# Covering a Greasy Patch Framed by Polar Groups

The target is a plasmid stabilization protein from Sphingobacteriaceae, possibly only one domain of it. The site is mostly helical and poses a mixed chemical problem. Trp7, Leu12, Phe15, Ile19, Ile31, Phe32, Val38 and Leu42 offer hydrophobic surface, while Asn16, Gln23, Glu28, Thr35 and Ser39 sit among them, wanting polar or charged partners. A binder has to bury the first group without stranding the second.

The starting design is a 93-residue minibinder that meets the site with its second and third helices and the loop between them. In each round, one or more substitutions are made in the parent sequence, meaning the best design so far. Structures and binding outcomes alike are computed here; nothing has been measured in a laboratory.

Target sequence: MEFEIIWTKKALTTFNDRIEYLQIHFNEKEIFHFTQRVSKTLNTIKYNPLIFRKSQILNNVYNGLIIKQVSVIYRVKDDSNLIELLAFIDNRQKPNKRLS

Starting binder sequence: DEEEEEKELLKKLKELLKEAGKKYKEKQKDDPKSYFDLLEDYISQNGEQNTKRFRKVYKTLLRVIAKFLKKNGLKEYEKDAKELLREFEALDQ

A model of the two together, with the target as the first chain:
């Protein structure tokens, strides 16, 4: 059965931050690549939500790799067939222990 | 006013993504989750936030979308995306 994806405010904000970062430092080709990789990862999660690394700290939370530098943190709610996107995080910085 | 105009533009953007996504899926017959589905989902859930910061992101995504539509032979939708981009740019004047 297919899961529905819901974006939290933090996921929306951090995704926007990532796009803005790419606008400043790169070009439209890199933005296209990033958004394509996001699309591919979310599609994978939707059909196989447990495939990525599970958080050691947060219950039912997973870390989905988008590109080397960026992951999406998401929670699986089996009872509701929902996947909550919690944040897009920068893998180059010190880990956000609260989310990963 | 400007806030109402932006909401109308976001509706047009969402409809563009929906219609282009349908056409893209008909041509490709592969991945059931397409690039257009991602963008439509994002716009739908982010569109409740009506701020100038997000307008810059929408314009950037529209430029990227227009190039993608051109690459995939969806000229009519590329034209629509460029027109919508011009409308967003007019809000900044």
């Amino acid at each position: 059965m297919e899961f529905e994806i819901i974006w939290t405010k933090k996921a929306l904000t951090t995704f926007n931050d990532r796009i803005e970062y790419l606008q400043i430092h790169f070009n439209e080709k890199e933005i296209f690549h990033f958004t394509q990789r996001v699309s591919k990862t979310l599609n994978t999660i939707k059909y196989n939500p447990l495939i990525f690394r599970k958080s050691q700290i947060l219950n039912n939370v997973y870390n989905g790799l988008i590109i080397k530098q960026v992951s999406v943190i998401y929670r699986v709610k089996d009872d509701s067939n929902l996947i909550e996107l919690l944040a897009f995080i920068d893998n180059r910085q010190k880990p956000n222990k609260r989310l990963s | 006013d400007e806030e109402e105009e932006e909401k109308e533009l976001l509706k047009k953007l969402k409809e563009l993504l929906k219609e282009a996504g349908k056409k893209y899926k008909e041509k490709q017959k592969d991945d059931p989750k397409s690039y257009f589905d991602l963008l439509e989902d994002y716009i739908s859930q982010n569109g409740e936030q009506n701020t100038k910061r997000f307008r810059k992101v929408y314009k950037t995504l529209l430029r990227v979308i227009a190039k993608f539509l051109k690459k995939n032979g969806l000229k009519e939708y590329e034209k629509d995306a460029k027109e919508l981009l011009r409308e967003f740019e007019a809000l900044d004047q």

## Round 1: N46M, Q49E and F54K

As for N46M, Q49E and F54K together, the binder is predicted to end up binding worse, so the parent sequence stands. On helix 2, Met46 still packs against the target's Leu12, as Asn46 does, and Glu49 keeps only a marginal contact with the target's Lys9. On helix 3, Phe54 packs on the target's Asn16, but Lys54 has no steady contact. Binder Val57 also loses the target's Glu20. Exchanging an aromatic ring for a charged chain at 54 may contribute, though the three changes are not separated.

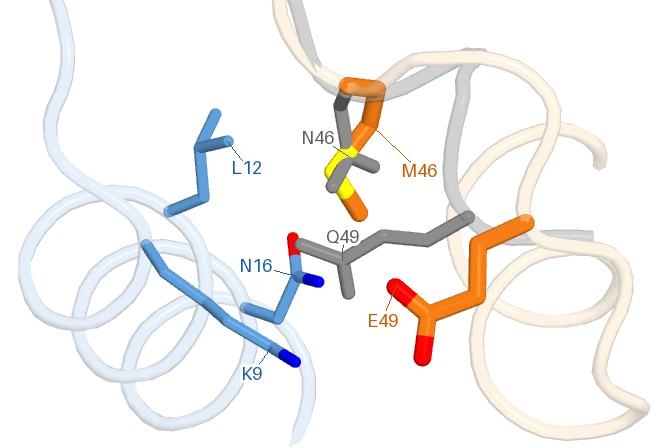
Close-up of N46M and Q49E near the target's Lys9, Leu12 and Asn16, with old side chains gray, new ones orange and target residues blue. Here and below, any dashes link polar atoms that lie close in one sampled model; the description keeps to bonds found in a majority of the models.

## Round 2: D31K, Y35K, Y42I and N46H

For the variant carrying D31K, Y35K, Y42I and N46H, predicted affinity for the target is much lower than the parent's, and the parent is kept. All four positions lie on helix 2. In the parent, Tyr35 packs on the target's Phe32, Thr35 and Gln36 and hydrogen-bonds to Thr35. Tyr42 packs on the target's Trp7, Leu12, Phe15 and Asn16 and hydrogen-bonds to Asn16. Asn46 touches Leu12, and Asp31 lies near Asn43. The variant's modelled pose is too uncertain for its new contacts to be read. Losing two aromatic, hydrogen-bonding side chains at once is a plausible cause.

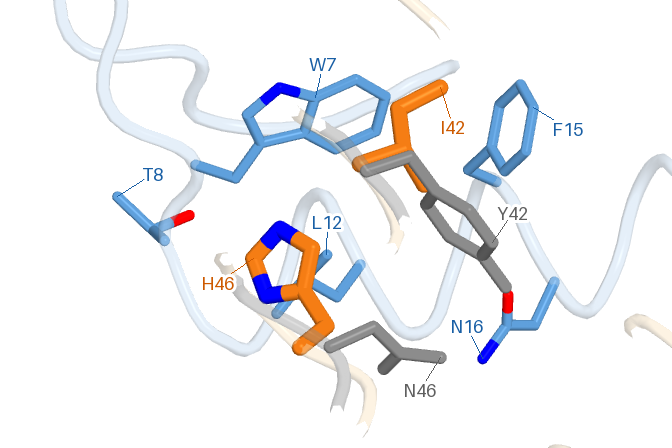
Close-up of Y42I and N46H, the variant laid onto the earlier design's pose, with the target's Trp7, Thr8, Leu12, Phe15 and Asn16.

## Round 3: P32K, Y35R and L38Q

P32K, Y35R and L38Q, applied to this binder, are predicted to yield a much looser binder of the target, and the parent sequence is unchanged. In the parent, helix 2 places Pro32 against the target's Tyr47, Tyr35 against Phe32, Thr35 and Gln36, and Leu38 against Trp7, Val38 and Ser39. Again the model settles on no reliable pose, so the replacements' contacts are unknown. A polar amide at 38 probably suits the target's Trp7 and Val38 less well than leucine does, but the triple change cannot confirm it.

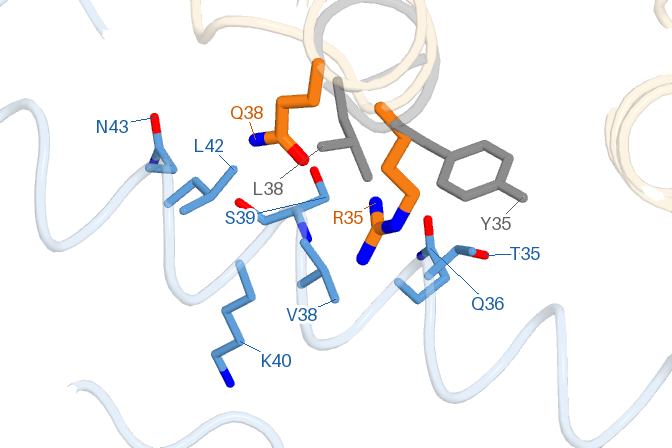
Close-up of Y35R and L38Q, the variant laid onto the earlier design's pose, with the target's Thr35, Gln36, Val38, Ser39, Lys40, Leu42 and Asn43.

## Round 4: Y35Q and F54L

Against the target, Y35Q with F54L is predicted to make for an essentially unchanged binder, and the parent is retained. Gln35 keeps Tyr35's packing on the target's Phe32, Thr35 and Gln36 and its hydrogen bond to Thr35, and its side chain adds one to the backbone of Phe32. Leu54 is left with only a faint contact to the target's Asn16. Elsewhere, binder Asp41 gains a hydrogen bond to the target's Trp7, while Gln45 loses one to the backbone of Ile5. Glutamine, being polar, can apparently stand in for the tyrosine's hydrogen bonding here.

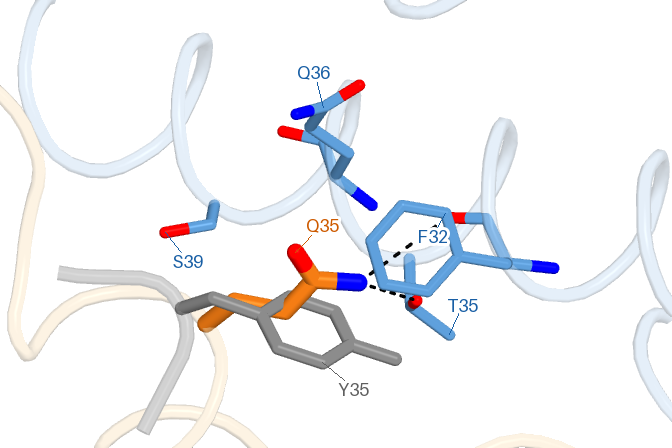
Close-up of Y35Q with the target's Phe32, Thr35, Gln36 and Ser39.

## Round 5: N46A

As for N46A, the binder is predicted to end up binding better, and this variant becomes the parent sequence. Asn46 on helix 2 packs on the target's Leu12; Ala46 only grazes it, while binder Gln49 now packs there instead. As a single substitution, the gain belongs to N46A. A likely reason is that a small apolar side chain suits the space beside a leucine better than a polar amide.

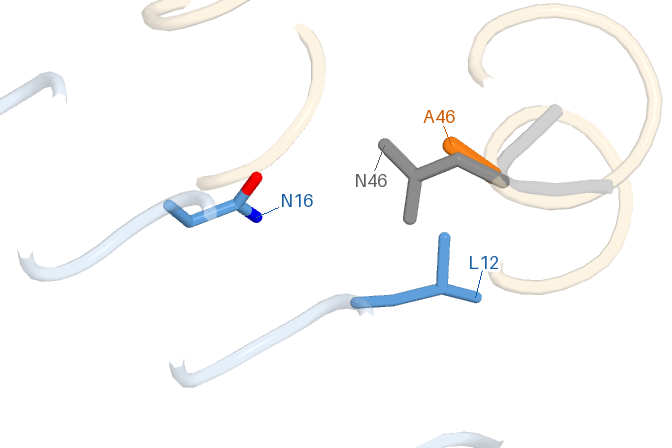
Close-up of N46A with the target's Leu12 and Asn16.

## Round 6: Q45V and T60I

For the variant with Q45V and T60I, predicted affinity is higher than the parent's, and both changes are carried forward. On helix 2, Gln45 packs on the target's Ile6 and Trp7, and its side chain hydrogen-bonds to the backbone of Trp7. Val45 gives up that bond and packs on Trp7 and Leu12. On helix 3, Ile60 retains Thr60's packing on the target's Ile19 and Gln23 but not its hydrogen bond to Gln23. Greater hydrophobicity beside greasy target residues may outweigh the lost polar contacts, though the two effects remain unseparated.

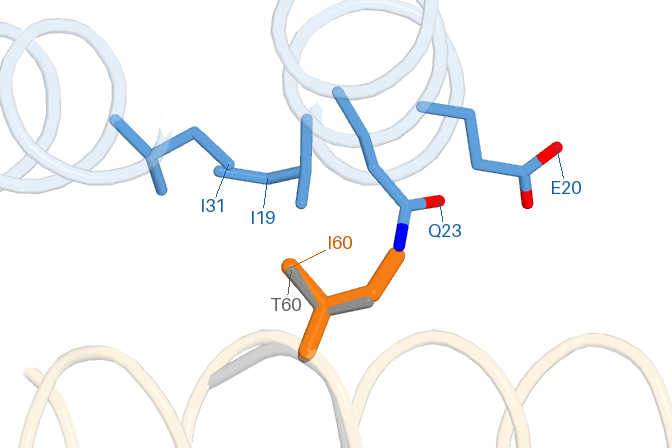
Close-up of T60I with the target's Ile19, Glu20, Gln23 and Ile31.

## Round 7: L38M and K67N

L38M and K67N, applied to this binder, are predicted to yield a binder equivalent to the parent, which stays in place. Met38 preserves Leu38's packing on the target's Trp7, Thr35, Val38 and Ser39. On helix 3, Lys67 packs on the target's Glu28 and forms a salt bridge with it; Asn67, which carries no charge, makes no steady contact. Binder Ile60 gains packing on the target's Ile31, which may offset part of that loss.

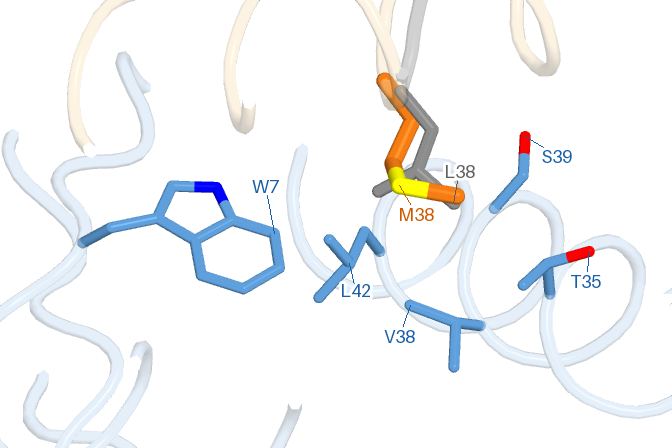
Close-up of L38M with the target's Trp7, Thr35, Val38, Ser39 and Leu42.

## Round 8: F68R

Against the target, F68R is predicted to make for a binder about as good as before, and the parent is kept. Phe68, on helix 3, packs on the target's Phe32, and so does Arg68. The long arginine side chain seems able to cover the ring about as well as another aromatic does.

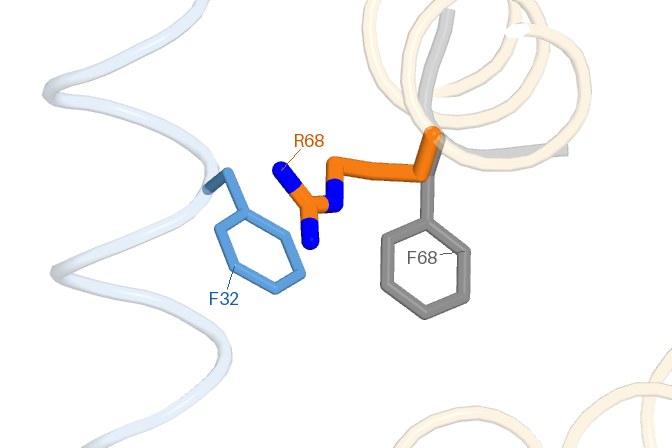
Close-up of F68R with the target's Phe32.

## Round 9: Y42W, V45D, F54L and K67A

As for Y42W, V45D, F54L and K67A, the binder is predicted to end up binding much worse, and none is carried forward. The modelled pose shifts. Trp42 packs on the target's Trp7, Phe15, Ser39 and Leu42 and hydrogen-bonds to Ser39, losing Tyr42's contact with Leu12 and its hydrogen bond to Asn16. Asp45 leaves Trp7 and Leu12 for a salt bridge with the target's Lys46. Leu54 keeps Leu12 but not Asn16, and Ala67 loses the salt bridge to Glu28. Binder Leu38 also leaves Trp7, Thr35 and Val38. A charged group at 45 probably fits poorly beside Trp7 and Leu12, though four changes share the result.

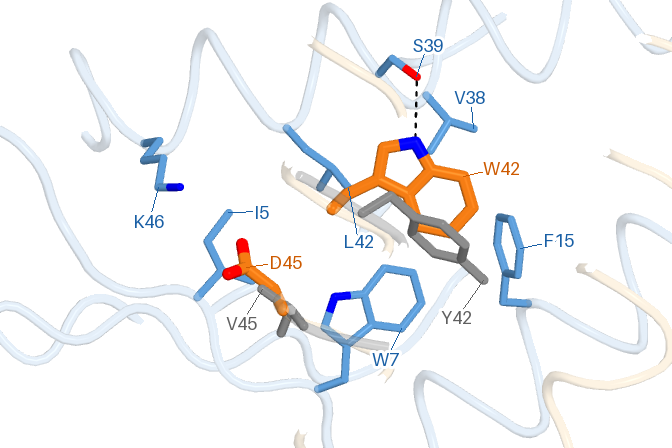
Close-up of Y42W and V45D, the old binder laid onto the new pose, with the target's Ile5, Trp7, Phe15, Val38, Ser39, Leu42 and Lys46.

## Round 10: Y35F, L38F, Q49E and F54G

For the variant with Y35F, L38F, Q49E and F54G, predicted affinity is lower than the parent's, which remains. Phe35 keeps Tyr35's packing on the target's Phe32, Thr35 and Gln36 but, lacking the hydroxyl, cannot make the hydrogen bond to Thr35; this may be part of the cost. Phe38 gains the target's Phe15 and Leu42 while losing Thr35. Glu49 packs on Leu12, and Gly54 loses Phe54's packing on Leu12 and nearly all contact with Asn16.

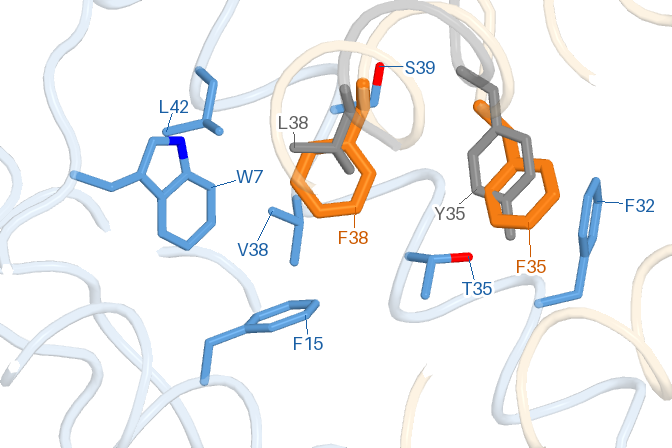
Close-up of L38F and Y35F with the target's Trp7, Phe15, Phe32, Thr35, Val38, Ser39 and Leu42.

## Round 11: F54L and V64I

F54L and V64I, applied to this binder, are predicted to yield a looser binder, so the parent persists. Leu54 keeps the target's Asn16 but loses Leu12. Ile64, on helix 3, still packs on the target's Ile31 and Phe32 but no longer on Glu28. Binder Tyr42 gains Asn16 and Ile60 gains Ile31, while Leu38 loses Thr35 and Lys67 its packing on Glu28. With gains and losses this even, the contacts do not clearly explain the result.

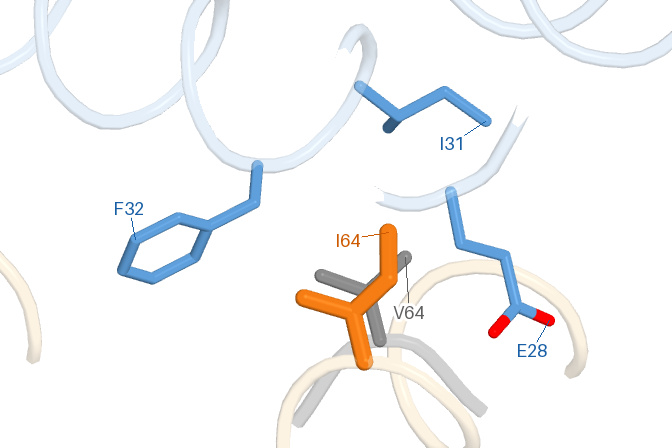
Close-up of V64I with the target's Glu28, Ile31 and Phe32.

## Round 12: P32D, L38M and G47A

Against the target, P32D, L38M and G47A are predicted to make for a better binder, and the trio enters the parent sequence. In the current parent, Pro32 has no steady contact; Asp32, with its polar side chain, hydrogen-bonds to the target's Gln36. Met38 keeps Thr35, Val38 and Ser39 but loses Trp7. Position 47 touches nothing before or after. Binder Ser34 and the backbone of Tyr35 each gain a hydrogen bond to the target's Ser39, and Ile60 packs on Ile31. The added polar contacts may help, but which substitution matters is unresolved.

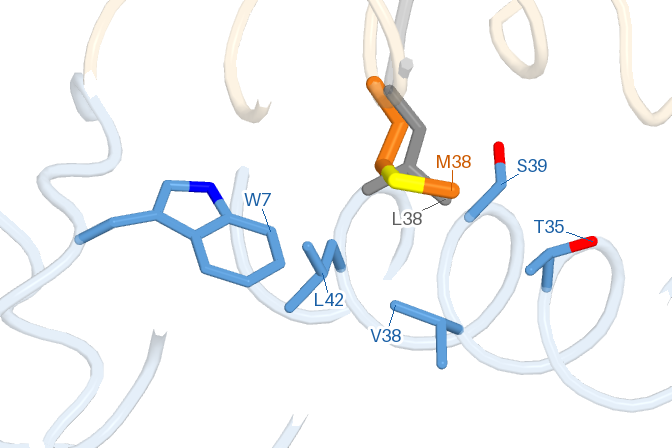
Close-up of L38M with the target's Trp7, Thr35, Val38, Ser39 and Leu42.

## Round 13: Y35T, Y42V and R53D

As for Y35T, Y42V and R53D, the binder is predicted to end up binding much worse, and the parent holds. Thr35 touches only the target's Thr35, losing Phe32, Gln36 and Tyr35's hydrogen bonds to Thr35 and Ser39. Val42 keeps Trp7 and Phe15 but loses Leu12 and the hydrogen bond to Asn16. In the loop, Asp53 abandons Arg53's salt bridges with the target's Asp17 and Glu20. Replacing two large aromatic residues with small ones probably uncovers much of the site.

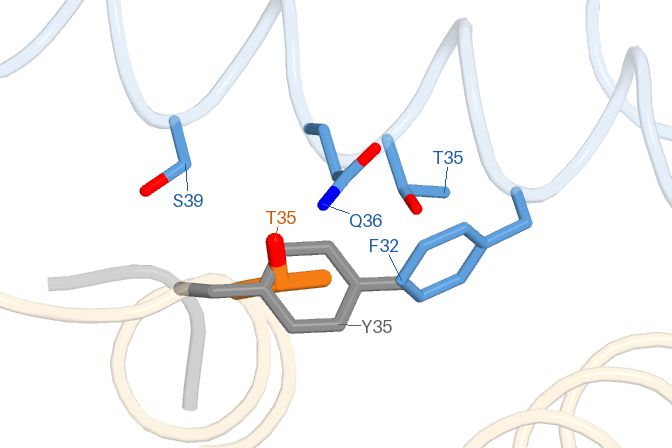
Close-up of Y35T with the target's Phe32, Thr35, Gln36 and Ser39.

## Round 14: D31A, Q49V, I60E and V64G

For the variant with D31A, Q49V, I60E and V64G, predicted affinity is similar to the parent's, which is kept. Ala31 loses Asp31's salt bridge with the target's Lys40. Val49 keeps Leu12 but not Lys9. Glu60 still packs on Ile19, Gln23 and Ile31 and adds a hydrogen bond to Gln23, yet brings its negative charge near the target's Glu28. Gly64 barely reaches Phe32, having lost Glu28 and Ile31. Binder Ser34 and Tyr35 also lose hydrogen bonds. The contacts look poorer overall, so they do not explain the tie.

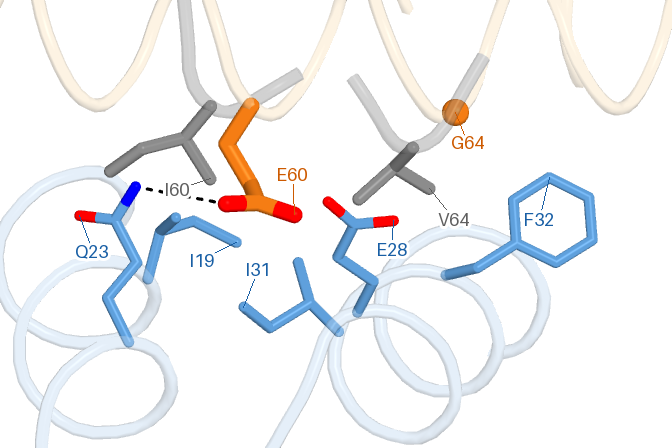
Close-up of I60E and V64G with the target's Ile19, Gln23, Glu28, Ile31 and Phe32.

## Round 15: A46L

A46L, applied to this binder, is predicted to yield a looser binder of the target, and Ala46 stays. Leu46 packs on the target's Leu12, which Ala46 only grazes, but binder Phe54 loses its own packing there. The bulkier side chain may be crowding this spot, gaining one contact at the expense of another.

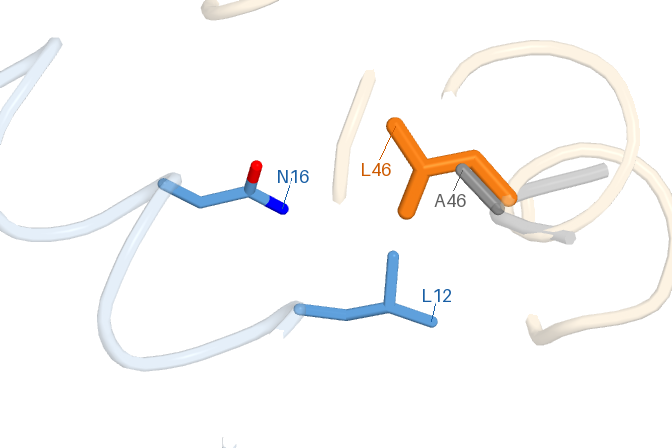
Close-up of A46L with the target's Leu12 and Asn16.

## Round 16: Y42I, R53Y, F54P and R63M

Against the target, Y42I, R53Y, F54P and R63M are predicted to make for a much worse binder, and the parent is unchanged. Ile42 keeps Trp7 and Phe15 but loses Leu12 and, having no hydroxyl, the hydrogen bond to Asn16, a likely part of the cost. Tyr53 and Pro54 make no steady contact, ending Arg53's salt bridges and Phe54's packing on Leu12 and Asn16. On helix 3, Met63 packs on the target's Glu28 without Arg63's salt bridge. Blame cannot be divided among the four.

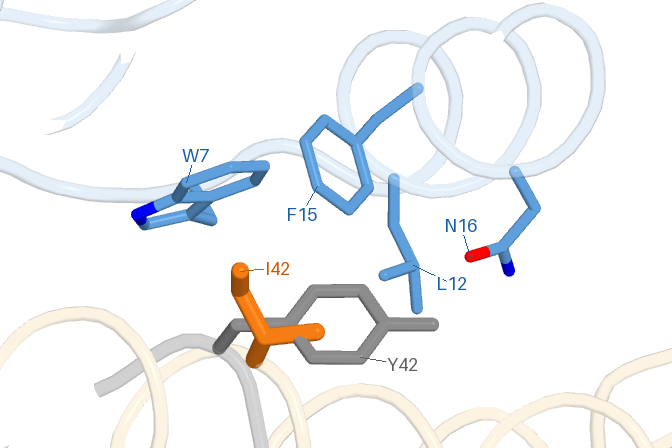
Close-up of Y42I with the target's Trp7, Leu12, Phe15 and Asn16.

## Round 17: D32L, V45A, R53D and F68H

As for D32L, V45A, R53D and F68H, the binder is predicted to end up binding better, and all four join the parent sequence. Leu32 loses Asp32's hydrogen bond to the target's Gln36, and Asp53 loses the salt bridges to Asp17 and Glu20. Ala45 still packs on Trp7 and Leu12, and His68 still packs on Phe32. Binder Tyr35 gains packing on Ser39, but Ile60 loses Ile31. More contacts vanish than appear, so the contacts do not account for the improvement.

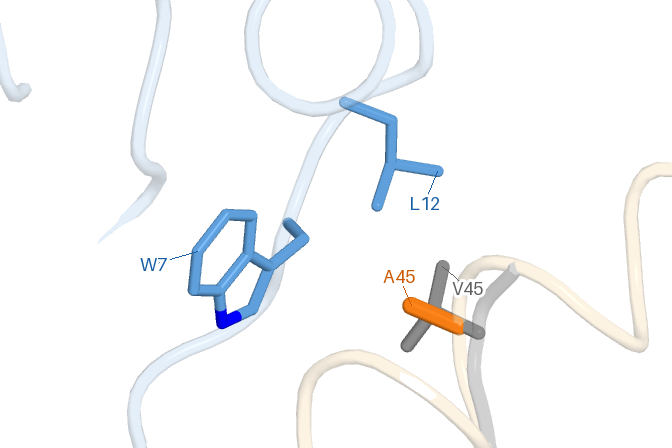
Close-up of V45A with the target's Trp7 and Leu12.

## Round 18: Y42W

For the Y42W variant, predicted affinity is lower than the parent's, and Tyr42 remains. Trp42 reproduces Tyr42's packing on the target's Trp7, Leu12 and Phe15 and its hydrogen bond to Asn16. Farther off, binder Arg63 loses its salt bridge with the target's Glu28, while Leu61 gains Ile19. Tryptophan's larger size may disturb the fit, with the lost charge pair as one sign of it.

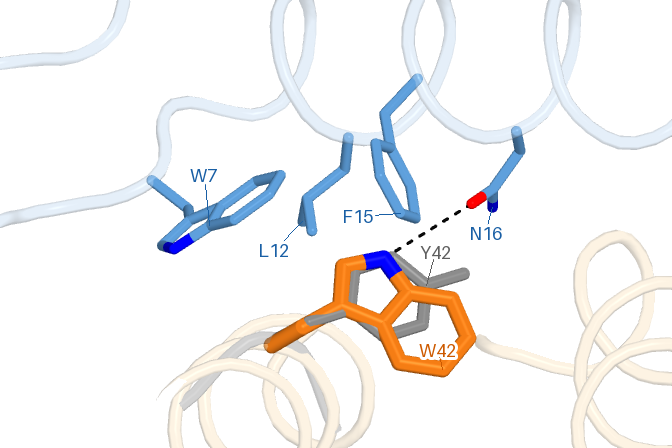
Close-up of Y42W with the target's Trp7, Leu12, Phe15 and Asn16.

## The Resulting Design

The best design overall is the parent left standing, the variant formed in Round 17. It is predicted to bind far better than the starting design, and its modelled interface is confident.

Final binder sequence: DEEEEEKELLKKLKELLKEAGKKYKEKQKDDLKSYFDMLEDYISAAAEQNTKDFRKVYKILLRVIAKHLKKNGLKEYEKDAKELLREFEALDQ

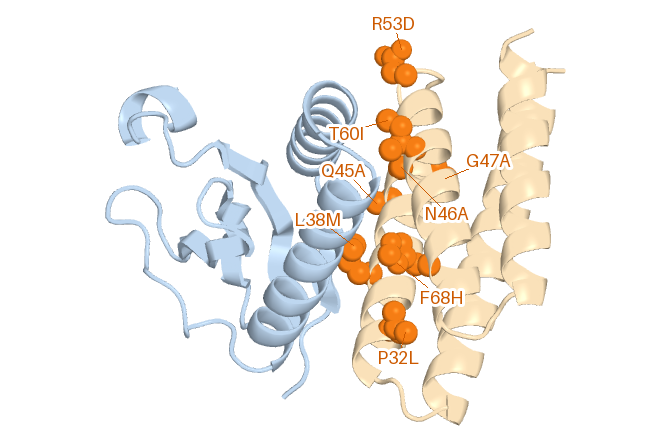
The whole final complex, target pale blue and binder pale orange, with side chains that differ from the start shown as orange spheres.

## What This Target Wants from a Binder

The predictions favor a helix 2 that combines aromatic, hydrogen-bonding and small apolar residues. Position 42 gives the clearest message: tyrosine covers the target's Trp7, Leu12 and Phe15 while hydrogen-bonding to Asn16. Tryptophan alone is predicted to be worse, and isoleucine and valine appear only in much weaker combinations. Position 35 favors a side chain that both packs on Phe32 and hydrogen-bonds to Thr35. Tyrosine does so, and glutamine seems tolerated; lysine, arginine, threonine and phenylalanine all occur in losing sets.

Position 38 suits leucine or methionine, facing Thr35, Val38 and Ser39. Positions 45 and 46 favor small apolar residues near Leu12. At 46, alanine beats both asparagine and leucine in single substitutions; at 45, valine and alanine appear in improved sets and aspartate in a much poorer one.

On helix 3, isoleucine at 60 is favored beside Ile19 and Gln23, though glutamate appears in a tie. Position 68 needs only something that covers Phe32, since phenylalanine, arginine and histidine all manage it. Arg63 and Lys67 pair with Glu28, but the tie with K67N suggests that not every such bridge is essential. Phe54 is best kept, as none of its replacements appears in an improved design. The loop's Arg53 looks dispensable, since R53D appears in both a much weaker set and an improved one.

The main things to avoid, then, are losing the tyrosine at 42, crowding position 46 and placing charge at 45, with the last of these resting on combined changes alone.